Student: The target is a Crp/Fnr family transcriptional regulator from Acidobacteriota.

Target sequence: MGLKSYPAEFPKGDHRPCQTLTELTLAHMPRDGSHGRARAYRKGGSVWRAEDRADSIFFLQRGQVAVLVGDAAGREVILRVVEAGEPFGELCFCGGPSKVRQTTVRAVLPSEAVEIKLDVFTNYLQENRAVLAAFVFTFCIRLADAERRIEVLAYRGAVDRLGWLLVHLANTRGPAKAGRTGDVAVPVSHEELAQLGAMSRPHVTVTMGRLRRLGLVRYERNQPLFVDVLRLTAYLSGEPGPSKKVKRI

Starting minibinder: MEDDEEFFEAFKKFAKKRNVNTDKIDDDEIIKFLKMLAKRVEIKMEIVKDIAEENDDDGDDDGDVLDYLYKELKSIHDFLVEILEGLEEE

Backbone model:
């Protein structure tokens, strides 16, 4: 279990607490619709950008959005991917006097959400213990998400960072079976890899080229990315060549 | 709040829906769980801080991402502490 302070029986990676929070919050909305507003976003559309006012939370009804943070060079990194039935933007309510978004949220797919003003959500938390309990339960999911990002960011070598990211994506986005050697088609672009791995696009391209020459991935123009999960995992775990010894004296 | 019982009952109901054995969970066990969650979040904050300090030496471009991750974890931690203080005040 990635959350060792949790009881052993708590679910791993279960998004049901987020869906429960959504259901309870929407059930407590006034029936005249005065406290919630439906929003629609096309693929690539922004729900908010960094520095926008942080005065609302959102409950995703359809589609998928990505929570992004920019670095000083203007590159965007994905902190989280939000699925239908999940809230997003809700943790701004826990902050201090800051009233601006620290992140950008962009639709990955055509998406629909319900926007609820922060003061309305605060009132629901104060007046309904079930909504508060559901909100607290979502922290297990947020912590698990943070732990996954910490693991990626802790890898300092480009090959290790990108390689383990590819293994993760193959296991979460790939079909069960891909080919005779364990190749898995992974629906991801080099741009998304850069965002997920906190790497520049050119750095991803060079590193992917290295993995390709090692026979660990395959890709061609106008064809899917294939990952040999078994060989890539063995390569990353087995250290077949000399390692960098920067911090190993 | 006088509604602490409603919180504990809702918490137990949600835990039961996740196949957590609730037959022996009382209010003290819920408080213990919340304290352990806050501690685990705190540990991850320390890890993020350590990674950020190592990266400063390398002059890399991960610092803004690590800062946001730290802030997210801190928001969770601070709210859990606030909830615990409310529950322990009777």
């Amino acid at each position: 279990m990635g959350l060792k302070s949790y009881p052993a029986e708590f679910p791993k990676g279960d998004h049901r607490p987020c869906q429960t929070l959504t259901e309870l919050t929407l059930a407590h909305m006034p029936r005249d619709g005065s406290h919630g507003r439906a929003r629609a976003y096309r693929k690539g559309g922004s729900v908010w950008r960094a520095e926008d006012r942080a005065d609302s939370i959102f409950f995703l009804q359809r589609g998928q959005v990505a929570v992004l943070v920019g670095d000083a060079a203007g590159r965007e990194v994905i902190l989280r991917v939000v699925e239908a039935g999940e809230p997003f933007g809700e943790l701004c309510f826990c902050g201090g006097p800051s009233k601006v978004r620290q992140t950008t949220v962009r639709a990955v797919l055509p998406s629909e959400a319900v926007e609820i003003k922060l003061d309305v959500f605060t009132n629901y938390l104060q007046e309904n213990r079930a909504v508060l309990a559901a909100f607290v339960f979502t922290f297990c999911i947020r912590l698990a998400d943070a732990e996954r990002r910490i693991e990626v960011l802790a890898y300092r070598g480009a090959v290790d960072r990108l390689g383990w990211l590819l293994v993760h994506l193959a296991n979460t986005r790939g079909p069960a079976k891909a080919g005779r050697t364990g190749d898995v088609a992974v629906p991801v672009s080099h741009e998304e890899l850069a965002q997920l791995g906190a790497m520049s696009r050119p750095h991803v391209t060079v590193t992917m080229g290295r993995l390709r020459r090692l026979g660990l991935v395959r890709y061609e123009r106008n064809q899917p990315l294939f990952v040999d999960v078994l060989r890539l995992t063995a390569y990353l775990s087995g250290e077949p060549g000399p390692s960098k010894k920067v911090k190993r004296i | 709040m006088e509604d602490d019982e409603e919180f504990f009952e809702a918490f137990k109901k949600f835990a039961k829906k996740r196949n957590v054995n609730t037959d022996k969970i009382d209010d003290d066990e819920i408080i213990k769980f919340l304290k352990m969650l806050a501690k685990r979040v705190e540990i991850k904050m320390e890890i993020v801080k350590d990674i950020a300090e190592e990266n400063d030496d390398d002059g890399d471009d991960d610092g803004d991402v690590l800062d946001y991750l730290y802030k997210e974890l801190k928001s969770i931690h601070d709210f859990l502490v606030e909830i615990l203080e409310g529950l322990e005040e009777e």

Tutor: Every structure and binding effect discussed here is a computer prediction, with nothing measured.

Student: What does V48A/D64N do to the binder?

Tutor: It is predicted to be harmless. The smaller A48 still reaches target I150. Binder N64 stays against target D71, and its hydrogen bond moves from the backbone of target A72 to that of G70. With no net gain, the starting design remains the baseline.

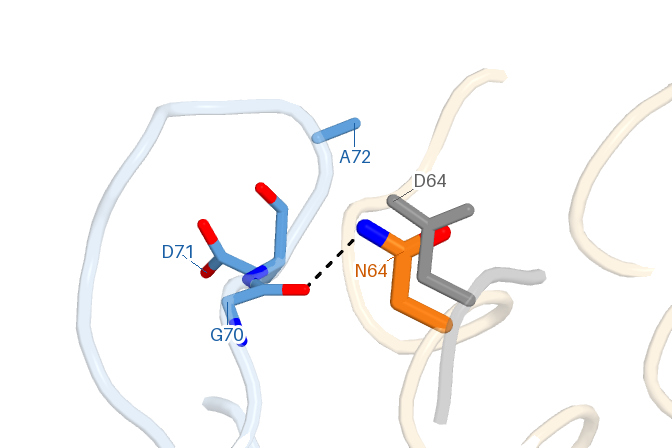
D64N beside target G70, D71 and A72, with the old side chain gray, the new one orange and target residues blue. Only one of the repeated predictions is pictured each time, with dashes for its possible hydrogen bonds; a bond that most other predictions lack is treated as absent in the text.

Student: How about E6R/A15G/F33E?

Tutor: This variant is predicted to be very harmful, leaving no reliable bound arrangement. In the baseline, binder E6 lies against target R129, A15 grazes target F137, and F33 covers target C140. Arginine might repel R129, glycine can loosen a helix, and glutamate removes a nonpolar contact. Any of these could contribute.

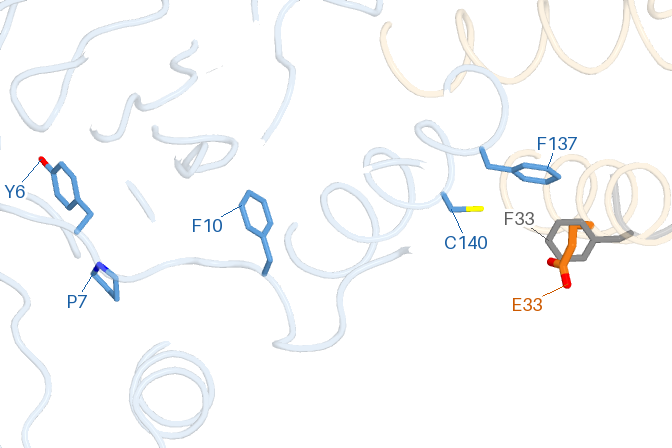
F33E with target Y6, P7, F10, F137 and C140.

Student: And E6D/L73R?

Tutor: Again the swaps are predicted to be very harmful, and the binder cannot be placed with confidence. Shortening the acid at binder position 6 is chemically mild. I suspect L73R more, because it puts a long, charged side chain where leucine meets the small, nonpolar target A146.

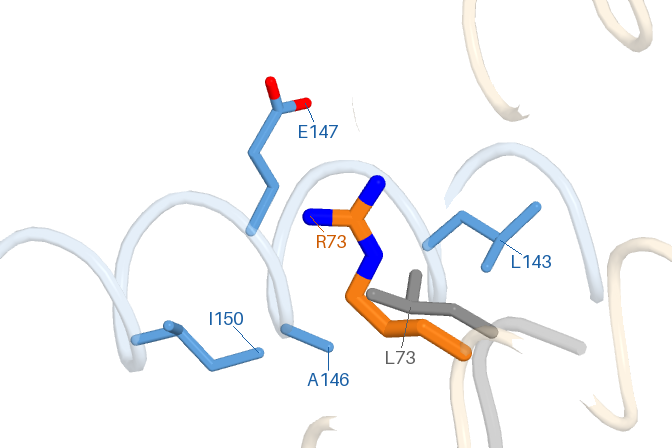
L73R with target L143, A146, E147 and I150.

Student: What happens with the opposite charge there, in D58K/L73E?

Tutor: That pair is also predicted to be severely harmful, with no dependable complex. Binder loop residue D58 only brushes target R156, though lysine could bring some repulsion. Since both charges at binder position 73 accompany a failure, the surface around target A146 probably needs a nonpolar partner.

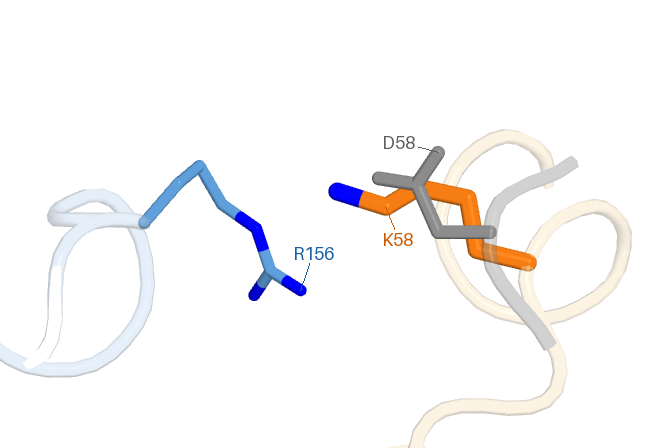
D58K near target R156, with the variant overlaid on the earlier design's pose.

Student: What about N55R/D61E/F79S?

Tutor: These swaps are predicted to be helpful, and the variant becomes the baseline. In the binder's loop, N55 hydrogen-bonds to target R156, whereas R55 bonds to the backbone of target L153, despite nearby positive charges. Binder D61 pairs with target R75 but sits near the acidic D71; E61 has no steady partner. In the third helix, S79 keeps target F93 and F139 while giving up phenylalanine's contacts with C94, L132 and F135.

Student: How can losing those contacts go with a gain?

Tutor: The binder shifts. Its D27 forms a salt bridge with target R129, and its F33 and L34 reach target V136. Removing the bulky ring may allow this seating, but no swap is tested alone.

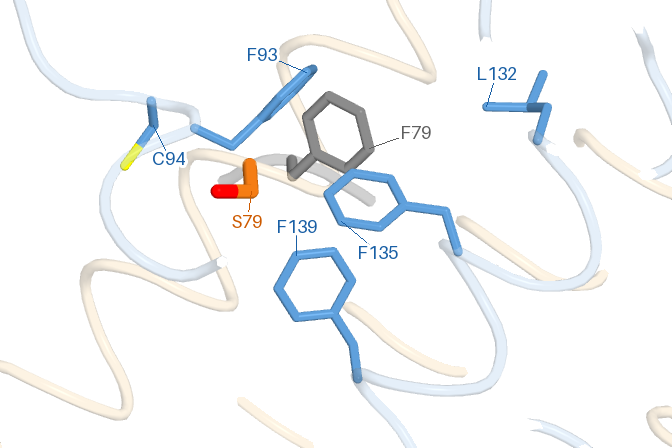
F79S with target F93, C94, L132, F135 and F139.

Student: How does R55F/I76F fare?

Tutor: It is predicted to be very harmful, and no convincing pose emerges. Phenylalanine at binder position 55 cannot make arginine's hydrogen bond to target L153. Binder I76 nestles among target L91, F139 and R142, where a rigid ring may not fit.

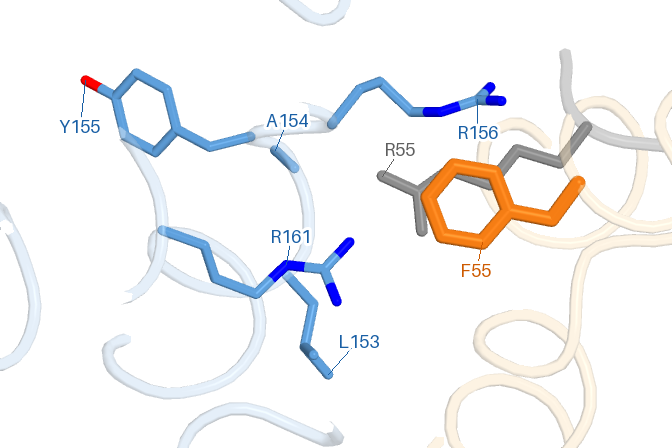
R55F with target L153, A154, Y155, R156 and R161.

Student: What do V41M/D64Y do?

Tutor: Together they are predicted to be strongly harmful. Binder M41 touches target L143, as valine does. Y64 stays by target D71 but lacks aspartate's hydrogen bond to the A72 backbone. The pose moves, and binder E72 leaves target L91 while gaining a salt bridge to R142. The larger side chains may push the helices out of position.

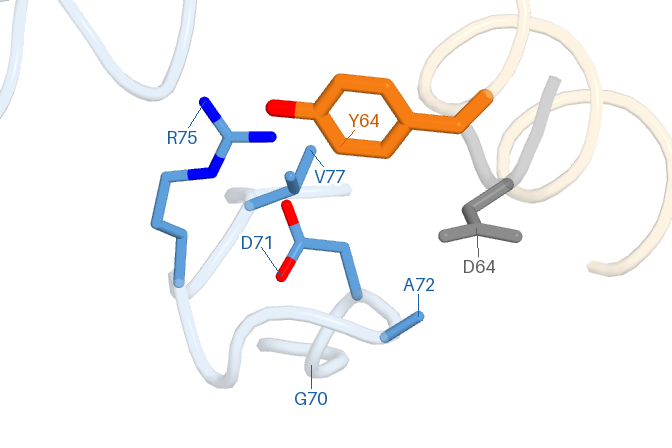
D64Y with target G70, D71, A72, R75 and V77.

Student: And I47W/E61L/I76E?

Tutor: The combination is predicted to be very harmful, even though it adds contacts. Binder W47 settles on target I150, which isoleucine only skims, and L61 reaches target G70, R75 and V77. But E76 keeps only target F139, losing L91 and R142, and as the binder shifts, its L73 leaves target A146. Gains at the edge apparently cannot offset a disturbed center.

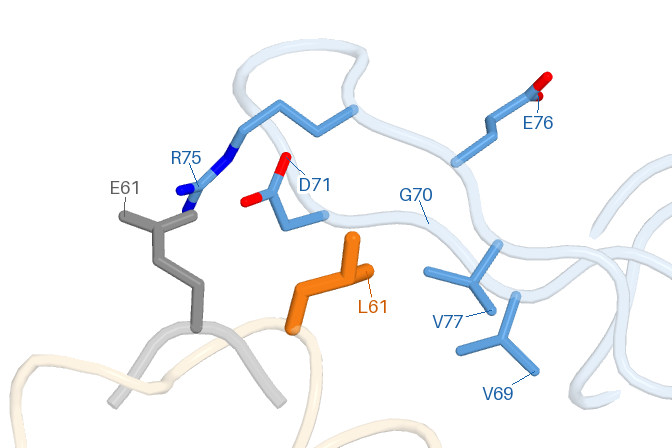
E61L with target V69, G70, D71, R75, E76 and V77, the old binder overlaid on the new pose.

Student: What is the result for K71M/E72R/I76V?

Tutor: They are predicted to be very harmful, giving no trustworthy binding mode. Binder K71 hardly meets target Q102, so has little to lose. Binder E72, however, forms salt bridges with target R80 and R149, and arginine would turn that attraction into repulsion. Valine may also underfill the space that binder I76 occupies.

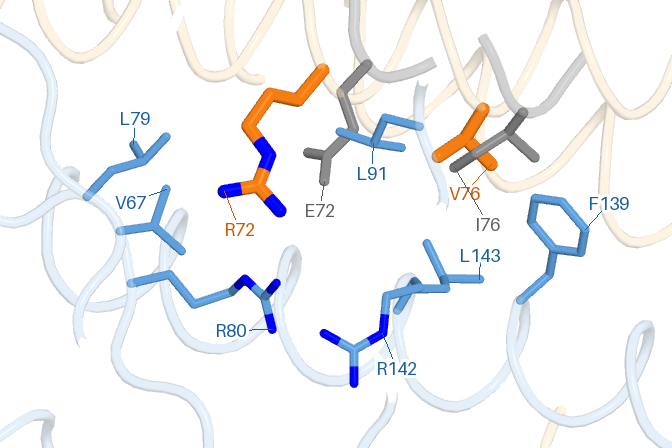
E72R and I76V with target V67, L79, R80, L91, F139, R142 and L143.

Student: How about L69Y/L73K/S79D?

Tutor: This set is predicted to be severely harmful, with the binder's placement left uncertain. Tyrosine may crowd the site of binder L69 against target A146, R149 and I150. Lysine again puts a charge by target A146, and aspartate brings one toward the rings of target F93 and F139. The blame cannot be divided.

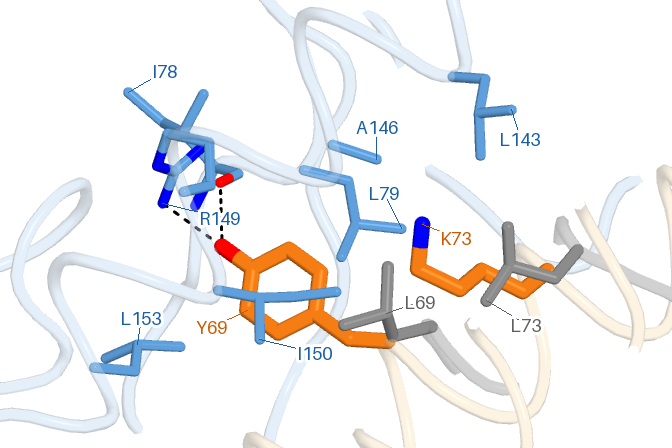
L69Y and L73K with target I78, L79, L143, A146, R149, I150 and L153.

Student: What about R40Y/Y68W?

Tutor: The pair is predicted to be harmful, though less drastically. Binder Y40 stays against target L143 but replaces arginine's salt bridge to target E147 with a hydrogen bond. W68 touches target V69, as tyrosine does, while binder E72 loses target L91. Either the missing charge or the larger ring could be responsible.

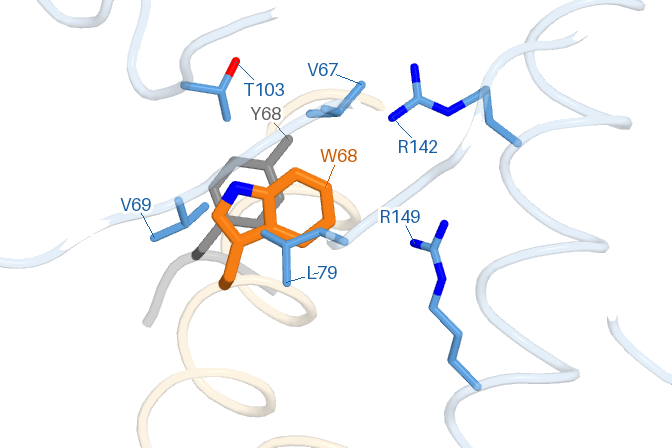
Y68W with target V67, V69, L79, T103, R142 and R149.

Student: And I25L/R40K?

Tutor: These are predicted to be harmless, and the baseline stands. Binder K40 keeps the salt bridge to target E147 without touching L143, which suggests that the charge is what matters there. Binder L25 loses isoleucine's contact with target R129, but the pose shifts and binder D3, E6 and F7 meet that arginine instead.

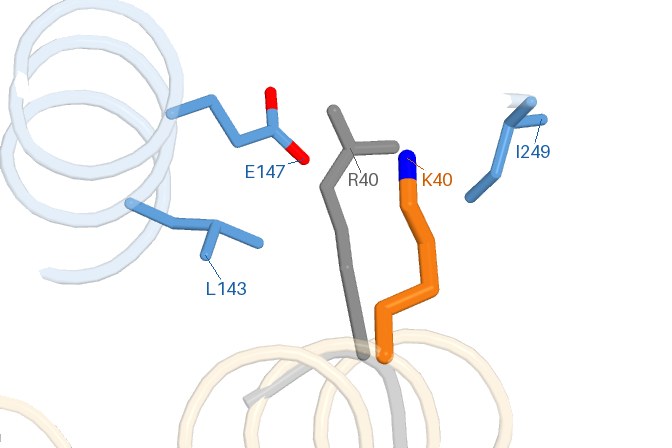
R40K with target L143, E147 and I249.

Student: What comes of L34V/D64T?

Tutor: This variant is predicted to be helpful and takes over as the baseline. Binder V34 retains leucine's contact with target V136. T64 gives up the hydrogen bond to target A72, but touches target V69 as well as D71. Binder F14 and A15 also gain target F137, and E61 gains target V77.

Threonine removes a negative charge beside target D71, yet so do asparagine and tyrosine in variants that bring no gain. Its compact, partly nonpolar shape may be the difference, though L34V could deserve the credit.

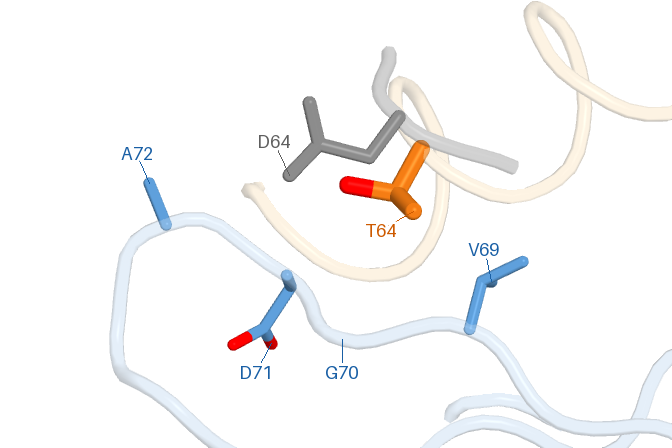
D64T with target V69, G70, D71 and A72.

Student: How does A15S/D27Q/K71E compare?

Tutor: It is predicted to be harmless, and is not carried forward. Binder S15 still meets target F137. Q27 replaces the salt bridge to target R129 with a hydrogen bond, and E71 loses only a glancing contact with target Q102. That salt bridge therefore looks replaceable.

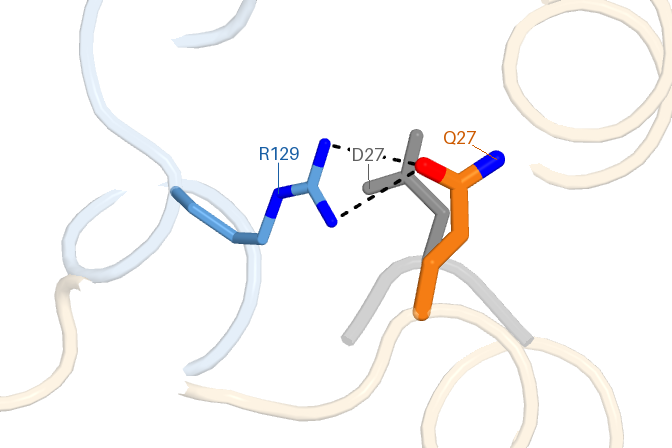
D27Q with target R129.

Student: What about D57P/D62P/L80V?

Tutor: All together they are predicted to be harmless, leaving the baseline unchanged. Binder positions 57 and 62 have no steady target contact before or after. They lie in a loop and near the start of a helix, where proline is often tolerated. Binder V80 keeps leucine's contact with target F139.

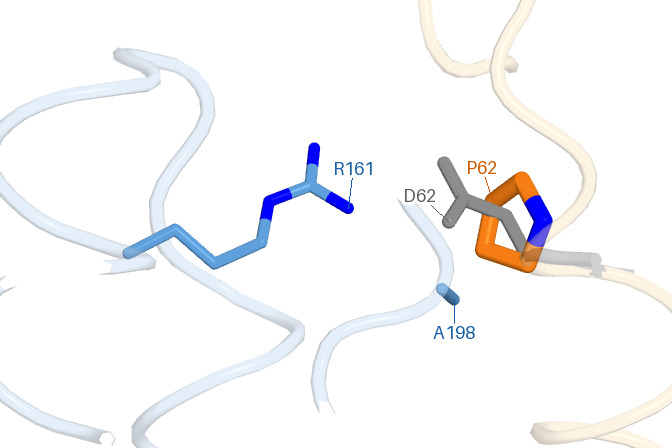
D62P with target R161 and A198.

Student: And F33R/E90Y?

Tutor: These too are predicted to be harmless, so the baseline stays. Binder R33 loses phenylalanine's contacts with target V136 and C140, and Y90 loses a salt bridge to target R129. Binder F7 and F8 pick up target F137 and P17, respectively, which may compensate. The ring at position 33 is evidently dispensable here, so its loss alone may not explain the earlier F33E variant.

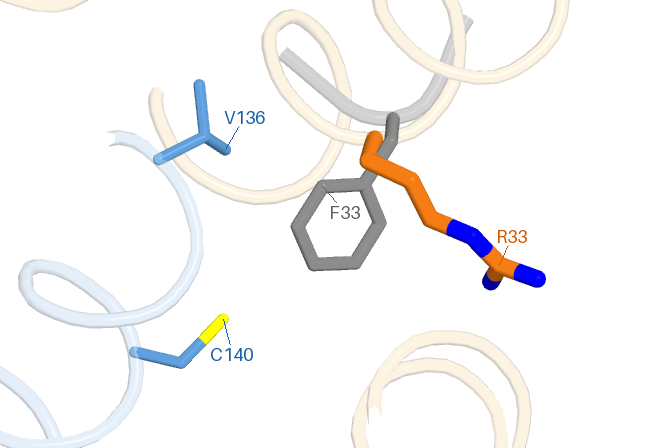
F33R with target V136 and C140.

Student: What does F11K/L69T do?

Tutor: It is predicted to be helpful, making this the new baseline. Binder K11 still lies against target F137, presumably through its nonpolar stem, but loses C140. Where binder L69 rests on target A146 and R149, T69 hydrogen-bonds to R149 and touches I150. Threonine offers both a hydroxyl and a methyl group, which may suit this mixed surface. Binder R18 also gains target A133, and V65 gains target R149. Neither swap can be credited separately.

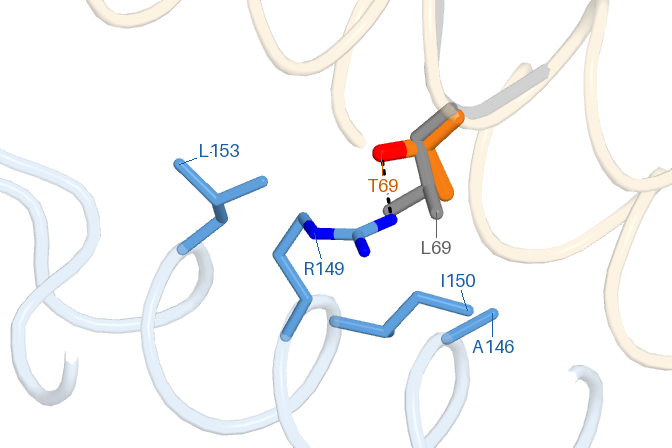
L69T with target A146, R149, I150 and L153.

Student: How about V65A/E82K?

Tutor: The pair is predicted to be harmless and is not kept. Binder A65 retains target L153 but no longer reaches V77, L79 or R149. Binder K82 stays against target F93 and adds a hydrogen bond to its backbone, while binder S79 gains one to the backbone of target C94. Those gains may balance the lost packing.

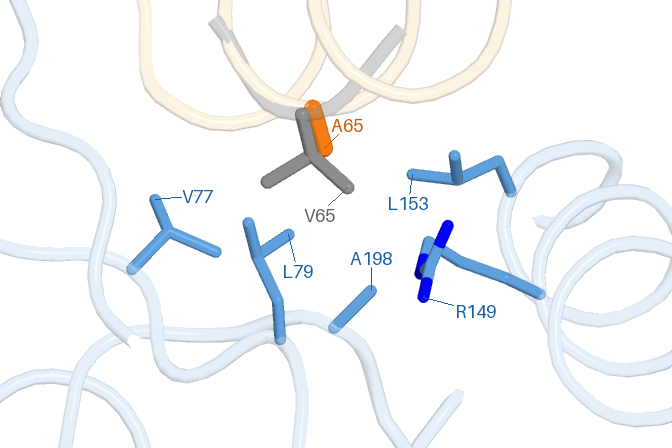
V65A with target V77, L79, R149, L153 and A198.

Student: Which design is best overall?

Tutor: The one combining N55R/D61E/F79S, L34V/D64T and F11K/L69T. It is predicted to be far better than the start, with a confidently modelled interface.

Its sequence is: MEDDEEFFEAKKKFAKKRNVNTDKIDDDEIIKFVKMLAKRVEIKMEIVKDIAEERDDDGDEDGTVLDYTYKELKSIHDSLVEILEGLEEE

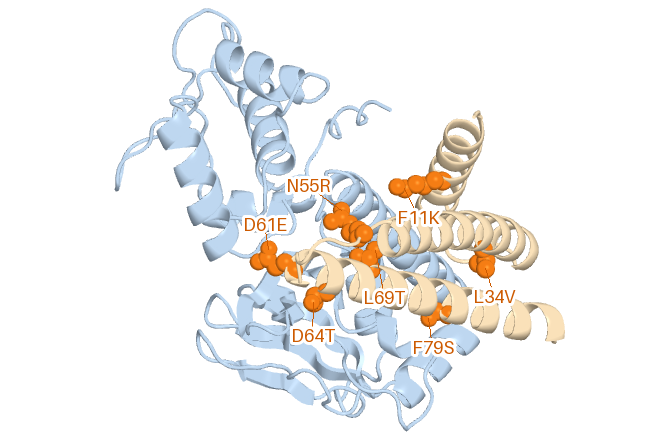
The whole final complex, with the target pale blue, the binder pale orange and side chains that differ from the start as orange spheres.

Student: What does this target want from a binder?

Tutor: The predictions favor a third helix anchored by binder L73 on target A146 and binder I76 against target F139 and R142. Both seem to need medium-sized nonpolar side chains, since every variant changing either does much worse, although always alongside other swaps. Around them, the predictions favor an acid at binder 72 facing target R149, a positive charge at binder 40 facing target E147, and small, uncharged polar residues at binder 64, 69 and 79.

Binder F14 and R18 cover the target's A133 and F137, V34 meets target V136, and Y68 rests on target V69 and L79. Binder positions 15, 27, 57 and 62 look more forgiving. The things to avoid, by these predictions, are a charge at binder 73 or 76, a charge reversal at 72, and bulky rings at 64, 69 or 76.